Designing a minibinder against a Pedobacter four helix bundle protein

The chemical problem at this site is that oily side chains sit among polar and charged ones along the target's helices. A binder has to cover the hydrocarbon without stranding groups that need water or a hydrogen-bond partner. The target is a four helix bundle protein from Pedobacter, possibly a single domain of it.

Target sequence: MIELFSLSNQIKKAADSVNLNIAKGCMGQSKAEFKRLLTYSVRSGLEVVSCLFMASSRNYITELEFKRLYSEYEQLCKMISKLKASL

Starting binder, 93 residues: DEEEIEIRIEVAKLLKDFAKLNIESADLLIDVLDEILDDADDDDDDDDDDDDEKFKKAAKAHKKGLKEMKEGGDDLIDALDDRLDYLKDLLDA

The two are predicted to dock like this:
């Protein structure tokens, strides 16, 4: 139970950080800010995935639920890397 | 130019997809917390003590935090939808 509370805190912090970058007005700025936002989003996604892995290891969520979300995060991270290379 | 607009569209789409995944992740943990809270409420209250109340209060606080995470994600998606509409109109102009 205490591990679940720690994981929920970590996931919220990762998501709040993305919202903070939007509040800094990154949507209309430069390519350099796009690259920083994309990099930050990947870091946030890896933190979420790590928390989901731990939740699955503790049987809070099913392995199927974890593997589906992990695959989607991984695919997004690959697309981001490709987009950053084109900037 | 059109290439710049297309890049901004792709950035917005990728950020929107991250927000959706983060919301799904919060939902999974909210469901776990709801089951835990439902089990605690269905007890006969034979073991009603201060530790049990502290646990329920902590679980509700974490559920509230996950709900705030979802609200932030929903707000981000709405903003990105508006931006995508604007960018697509620019591309068609």
């Amino acid at each position: 139970m205490i591990e679940l509370f720690s994981l929920s805190n970590q996931i919220k912090k990762a998501a709040d950080s993305v919202n903070l970058n939007i509040a800094k007005g990154c949507m209309g700025q430069s390519k350099a800010e796009f690259k920083r936002l994309l990099t930050y989003s990947v870091r946030s996604g890896l933190e979420v995935v790590s928390c989901l892995f731990m939740a699955s290891s503790r049987n809070y969520i099913t392995e199927l639920e974890f593997k589906r979300l992990y695959s989607e995060y991984e695919q997004l991270c690959k697309m981001i890397s490709k987009l950053k290379a084109s900037l | 130019d059109e290439e710049e607009i297309e890049i901004r569209i792709e950035v917005a789409k990728l950020l929107k997809d991250f927000a959706k995944l983060n919301i799904e992740s919060a939902d999974l943990l909210i469901d776990v917390l709801d089951e835990i809270l439902d089990d605690a409420d269905d007890d006969d209250d034979d073991d009603d003590d201060d530790d049990d109340e502290k646990f329920k209060k902590a679980a509700k606080a974490h559920k509230k935090g996950l709900k705030e995470m979802k609200e932030g994600g929903d707000d981000l998606i709405d903003a990105l939808d508006d931006r995508l509409d604007y960018l697509k109109d620019l591309l068609d102009a």

All structures and binding outcomes here are computational estimates, and none has been measured. Mutations always refer to the binder, which meets the target with its first two helices. Each candidate is compared with the parent sequence, meaning the best design up to that point.

1. R8->A, N22->H and G72->D have a large positive predicted effect. N22 only hydrogen-bonded to target Y73, whereas H22 keeps that bonding, adds a bond to target S44 and lays its ring against target A15, V48 and Y73. Histidine plausibly suits this partly polar, partly oily spot, though its contribution is not isolated. A8 still touches target F34 but gives up the arginine's bond to the target Q29 backbone, and D72 sits near the like-charged target D16. All three mutations enter the parent sequence.

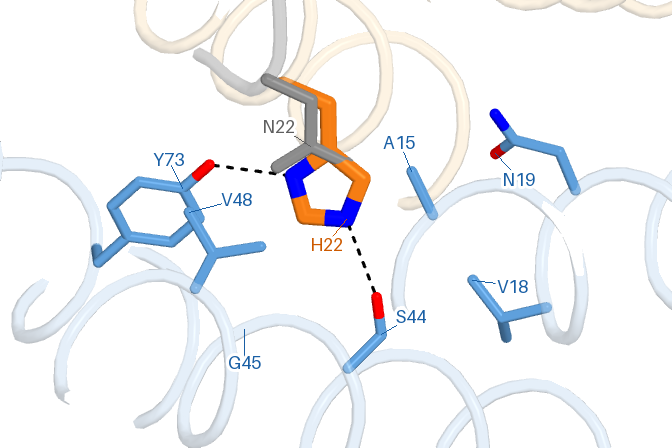
N22->H near target A15, S44, V48 and Y73, with the old side chain gray, the new one orange and target residues blue. Each close-up shows one of several predicted models, with close polar atoms joined by dashes; the text counts only contacts that most of the models share.

2. For F18->L, L21->A and A59->I, the predicted effect is strongly negative, and the candidate cannot be placed reliably. In the parent sequence, F18 and L21 both cover target Y73 and L76, while A59 touches target F5. Shrinking two neighbors on the same patch may leave it poorly filled.

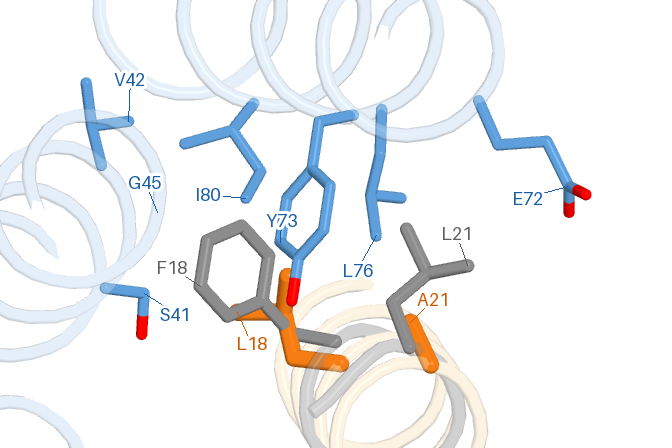
F18->L and L21->A, overlaid on the parent's pose, near target S41, Y73, L76 and I80.

3. D17->I, L21->S and E68->K give a large negative predicted effect, with no dependable binding geometry. D17 was touching target L76, and E68 only grazed target K12. My suspect is L21->S, since a small polar side chain cannot replace leucine's coverage of target E72, Y73 and L76.

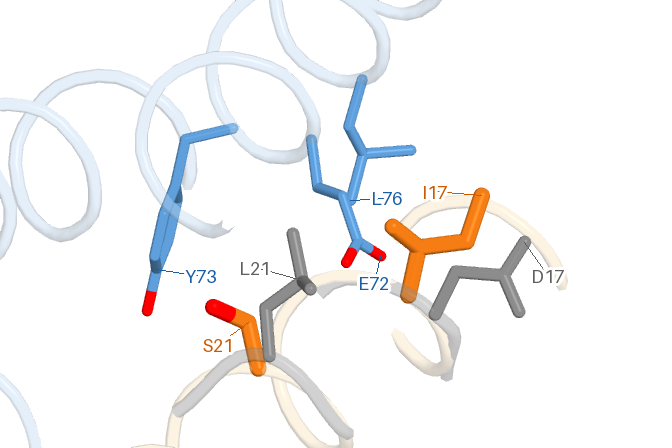
L21->S and D17->I, overlaid on the parent's pose, beside target E72, Y73 and L76.

4. With L28->I, L33->F and H62->W, the predicted effect is sharply negative and the binder's position is uncertain. L28 had rested against target I61 and E65, L33 against target L4 and F5, and H62 against target F5 while bonding to target N9. Two larger rings could crowd the area around target F5.

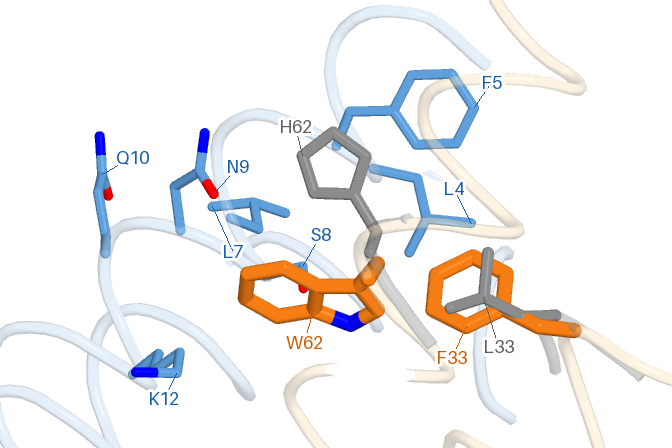
H62->W and L33->F, overlaid on the parent's pose, near target L4, F5, S8 and N9.

5. The predicted effect of E10->R, A58->Q and E68->G is essentially neutral. R10 leans on target L83, which E10 only brushed, Q58 meets target F5 as alanine did, and G68 loses a faint contact with target K12. These positions look peripheral, and the parent sequence stays unchanged.

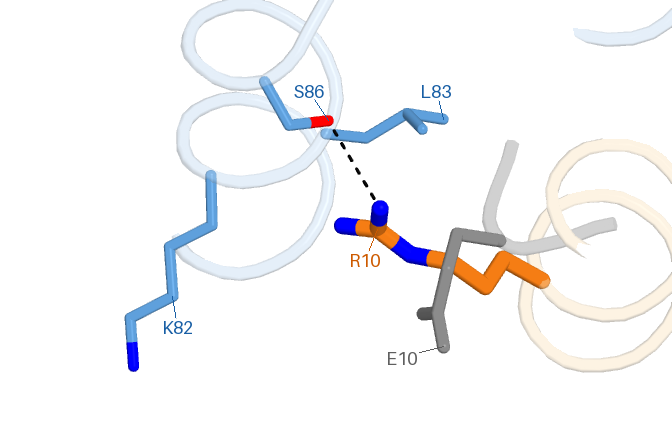
E10->R beside target K82, L83 and S86.

6. E24->Q, L29->F and L76->T produce a positive predicted effect. L29 reached only target I11, but the broad ring of F29 also meets target L4, L7, S8, L52 and A55, apparently filling a mostly hydrophobic hollow. Q24 trades a salt bridge with target R68 for a hydrogen bond and removes a negative charge near target E72. T76 stays against target I22, and its hydroxyl bonds to target N19. Any of these could help, and all are carried forward.

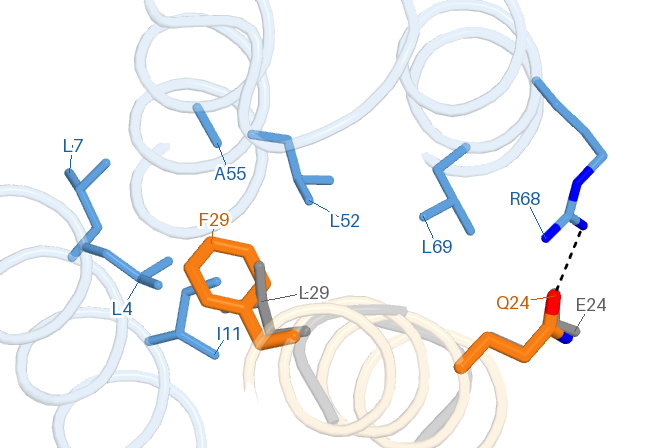
L29->F and E24->Q with target L4, L7, I11, L52, A55 and R68.

7. A large negative predicted effect follows L33->Q, A58->W and G73->P, and no trustworthy complex emerges. Glutamine puts a polar group where leucine covered target L4 and F5, and tryptophan adds considerable bulk beside the same F5. G73 hardly touched target N19, but proline could disrupt the binder's second helix.

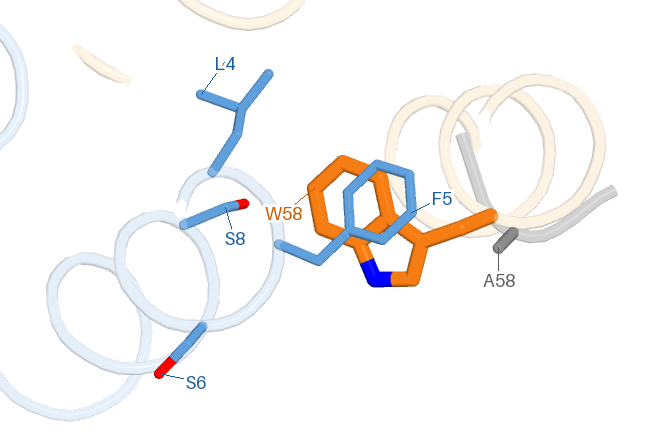
A58->W, overlaid on the parent's pose, near target L4, F5 and S8.

8. For S25->E, L28->H and L66->V, the predicted effect is heavily negative, leaving the docking unresolved. S25 had hydrogen-bonded to target Y73, and a longer, charged glutamate may not fit there. H28 also replaces the leucine lying against target I61 with a more polar ring. L66 had only a glancing contact with target S8.

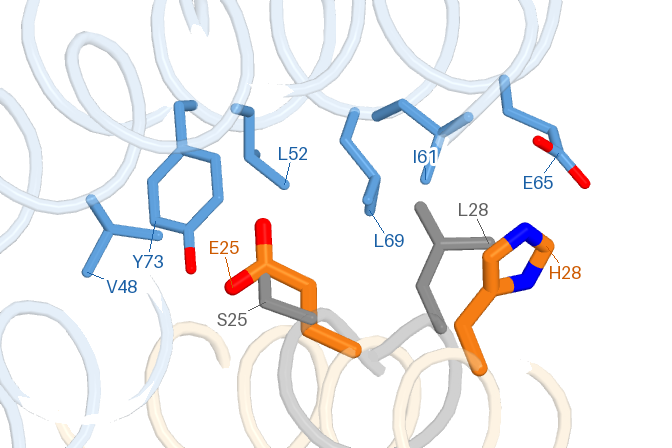
S25->E and L28->H, overlaid on the parent's pose, near target L52, I61, E65 and Y73.

9. D17->Q, L33->N and L80->R have a strongly negative predicted effect. Q17 keeps its contact with target L76, but N33 only skims target L4 and F5, which leucine covered. R80 retains target I22 and loses target M27. Elsewhere, binder L15 loses target L37 and binder M69 loses target K12. Making two oily contacts polar is the likely cost.

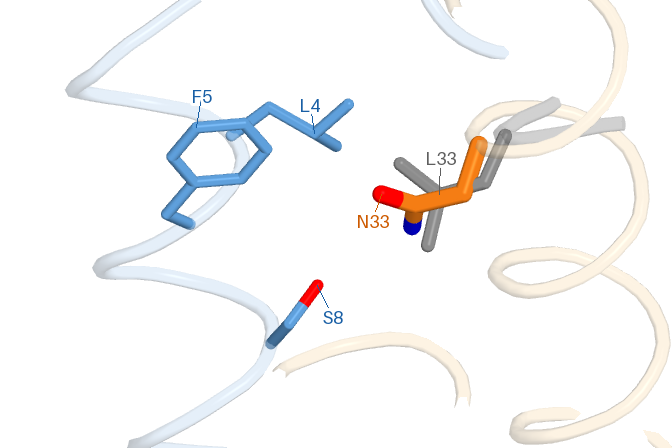
L33->N near target L4, F5 and S8.

10. The predicted effect of S25->R, L28->W and L33->A is large and negative, with no credible arrangement of the two chains. Long or bulky side chains replace those meeting target Y73 and I61, while alanine shortens the one covering target L4 and F5. Crowding and a gap could both contribute.

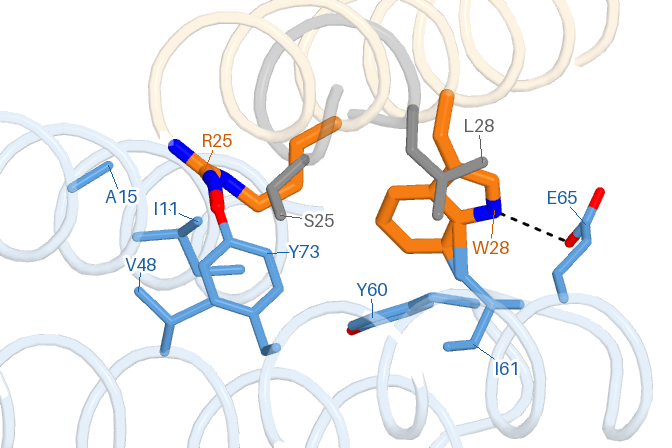
S25->R and L28->W with target V48, Y60, I61, E65 and Y73.

11. H22->N, F29->L and T76->L restore three starting residues, and the predicted effect is negative. N22 keeps its bonding to target Y73 but loses target A15, S44 and V48. L29 retreats to target I11 alone, and L76 lacks the bond to target N19. This supports the value of H22, F29 and T76 as a set without ranking them.

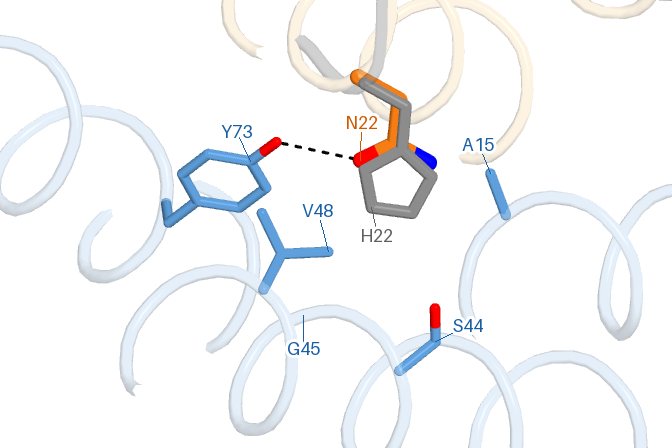
H22->N beside target A15, S44, V48 and Y73.

12. With I7->L, A8->D and S25->D, the predicted effect is strongly negative. Both L7 and D8 lose target F34, meeting target L83 and K31 instead. D25 still bonds to target Y73, but binder L21 loses its backbone bond to that tyrosine and binder H22 loses some contact with target S44. Uncovering F34 and bringing a charge into the center are both plausible penalties.

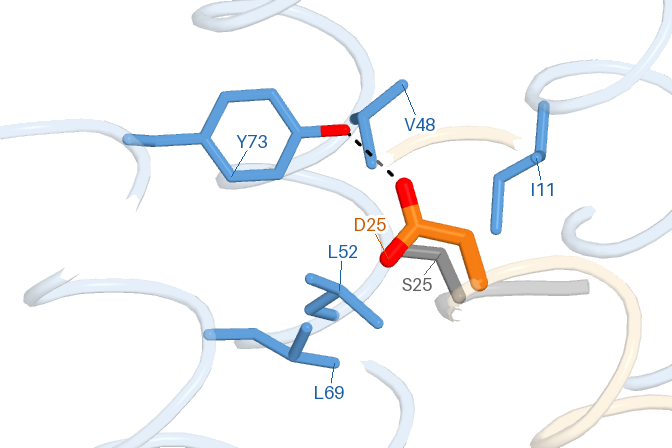
S25->D among target I11, V48, L52, L69 and Y73.

13. E10->I, F29->H and L66->T bring a large negative predicted effect and an unreliable pose. E10 and L66 were marginal contacts, so suspicion falls on position 29. Histidine keeps a ring but brings polar nitrogens to the site phenylalanine filled among target L4, L7, I11 and L52.

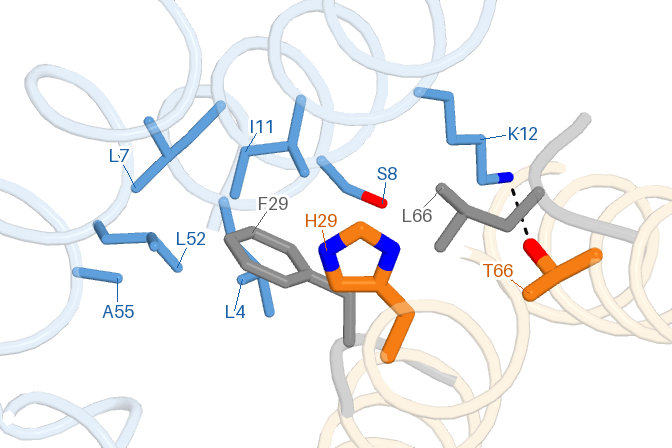
F29->H and L66->T near target L4, L7, S8, I11 and L52.

14. For L15->T, Q24->H and M69->L, the predicted effect is steeply negative. T15 keeps target I22 but loses L37, H24 drops the bond to target R68, and binder L69 keeps target K12 and A15 but misses I11. Each replacement seems to lack the reach of its predecessor.

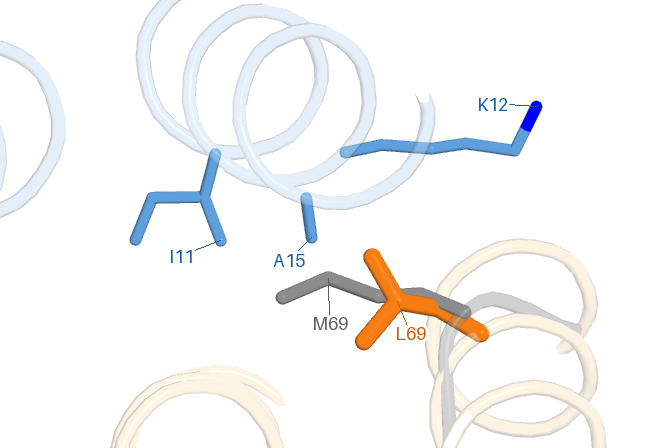
M69->L next to target I11, K12 and A15.

15. Q24->M, F29->A and L80->F have a large negative predicted effect, and the binder finds no convincing placement. Methionine cannot reproduce glutamine's bond to target R68, and phenylalanine adds bulk where leucine met target I22 and M27. Alanine would leave the hollow around target I11 and L52 largely empty, probably the biggest loss.

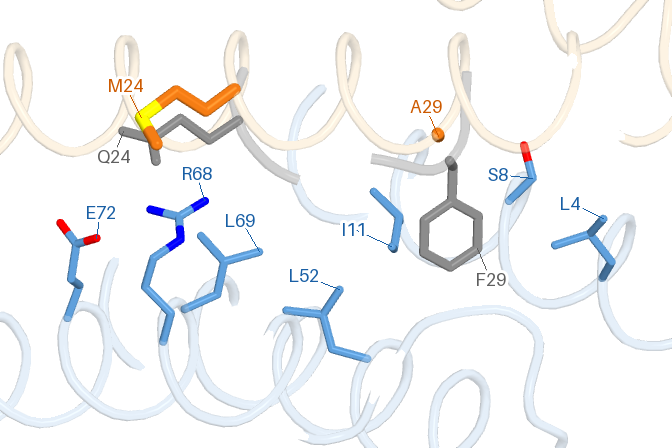
F29->A and Q24->M, overlaid on the parent's pose, near target L4, I11, L52 and R68.

16. The predicted effect of A8->G, V32->L and L80->K is strongly negative. G8 nearly loses target F34, and glycine tends to destabilize helices. K80, like arginine earlier, keeps target I22 but loses M27. L32 meets target L4 and Y60 just as valine did. These modest contact changes only partly explain so large a drop.

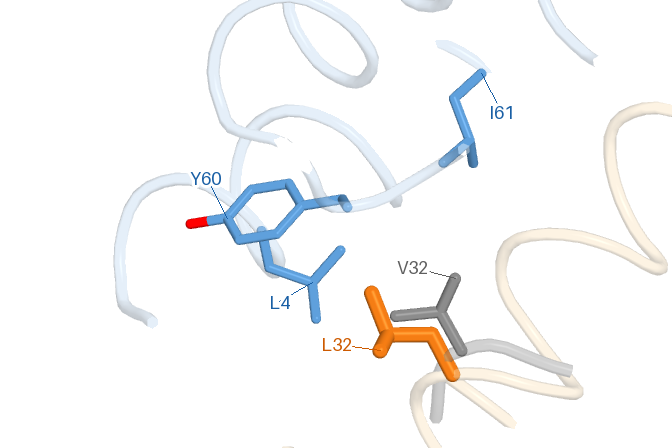
V32->L beside target L4, Y60 and I61.

17. F18->M, A59->I and A79->M give a positive predicted effect. A79 had no consistent contact, whereas M79 reaches target A23 and C26, extending the nonpolar interface. I59 stays against target F5, though binder L33 loses that contact. M18 keeps target G45, Y73 and L76 but gives up S41, S44, C77 and I80, so the full phenyl ring appears dispensable. M79 is the most visible gain, although it is not tested alone. A59->I also appeared in candidate 2, which suggests the trouble there lay with its companions. All three mutations join the parent sequence.

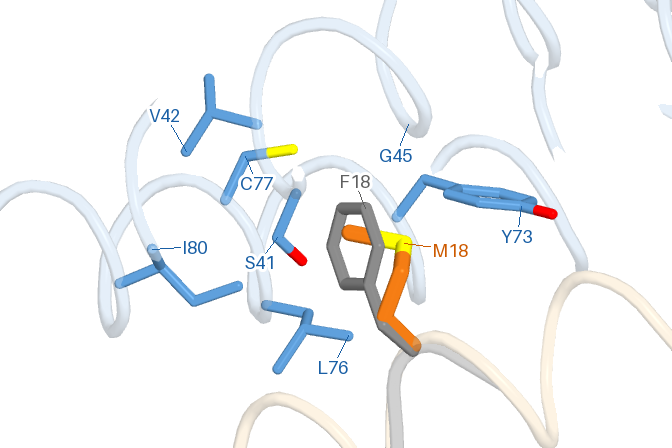
F18->M among target S41, G45, Y73, L76 and I80.

18. With S25->D, E68->S and L80->F, the predicted effect is large and negative, and the complex is poorly defined. E68 scarcely touched target K12. The likelier causes are a charge replacing the serine bonded to target Y73 and a ring replacing the leucine against target I22. Both mutations appeared in earlier unfavorable candidates, never alone.

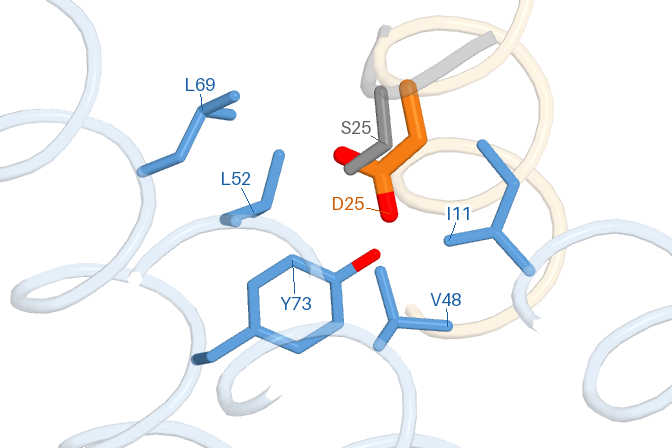
S25->D, overlaid on the parent's pose, near target I11, V48, L52 and Y73.

The best design overall is candidate 17, which also carries the mutations of candidates 1 and 6. Its interface is confidently modelled, and its predicted binding is far better than that of the start.

Final sequence: DEEEIEIAIEVAKLLKDMAKLHIQSADLFIDVLDEILDDADDDDDDDDDDDDEKFKKAIKAHKKGLKEMKEDGDDTIDMLDDRLDYLKDLLDA

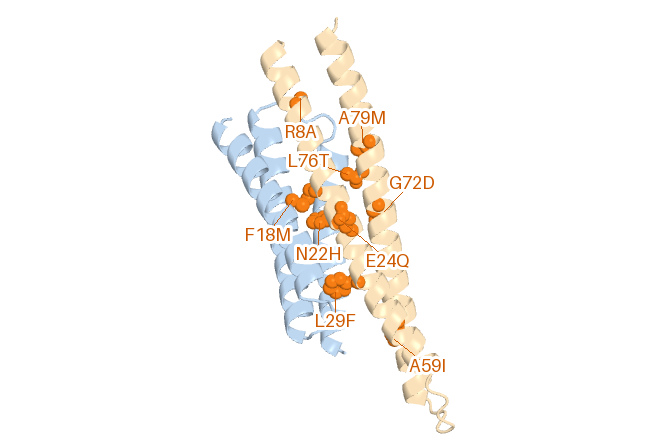
The final complex, with the target pale blue, the binder pale orange and side chains that differ from the start as orange spheres.

So what does this target want? Bearing in mind that the mutations always came in groups, the predictions favor a long hydrophobic face with a few well-placed neutral hydrogen bonders. In the center, binder M18 and L21 cover target Y73 and L76, H22 bonds to target S44 and Y73, and a small, uncharged S25 also bonds to Y73. Binder position 29 appears to want a large nonpolar ring for the hollow around target I11 and L52.

Around that center, the predictions favor binder I7 and A8 against target F34, L15 against target L37, L28 against target I61 and L33 against target L4. On the second helix they favor H62 by target F5 and N9, M69 reaching target I11, T76 bonding to target N19, M79 against target A23 and C26, and L80 against target I22. Binder positions 10 and 68 look more forgiving.

The predictions argue against charge at binder positions 25 and 80, small or polar side chains at 21, 29 and 33, and tryptophan at 28, 58 or 62.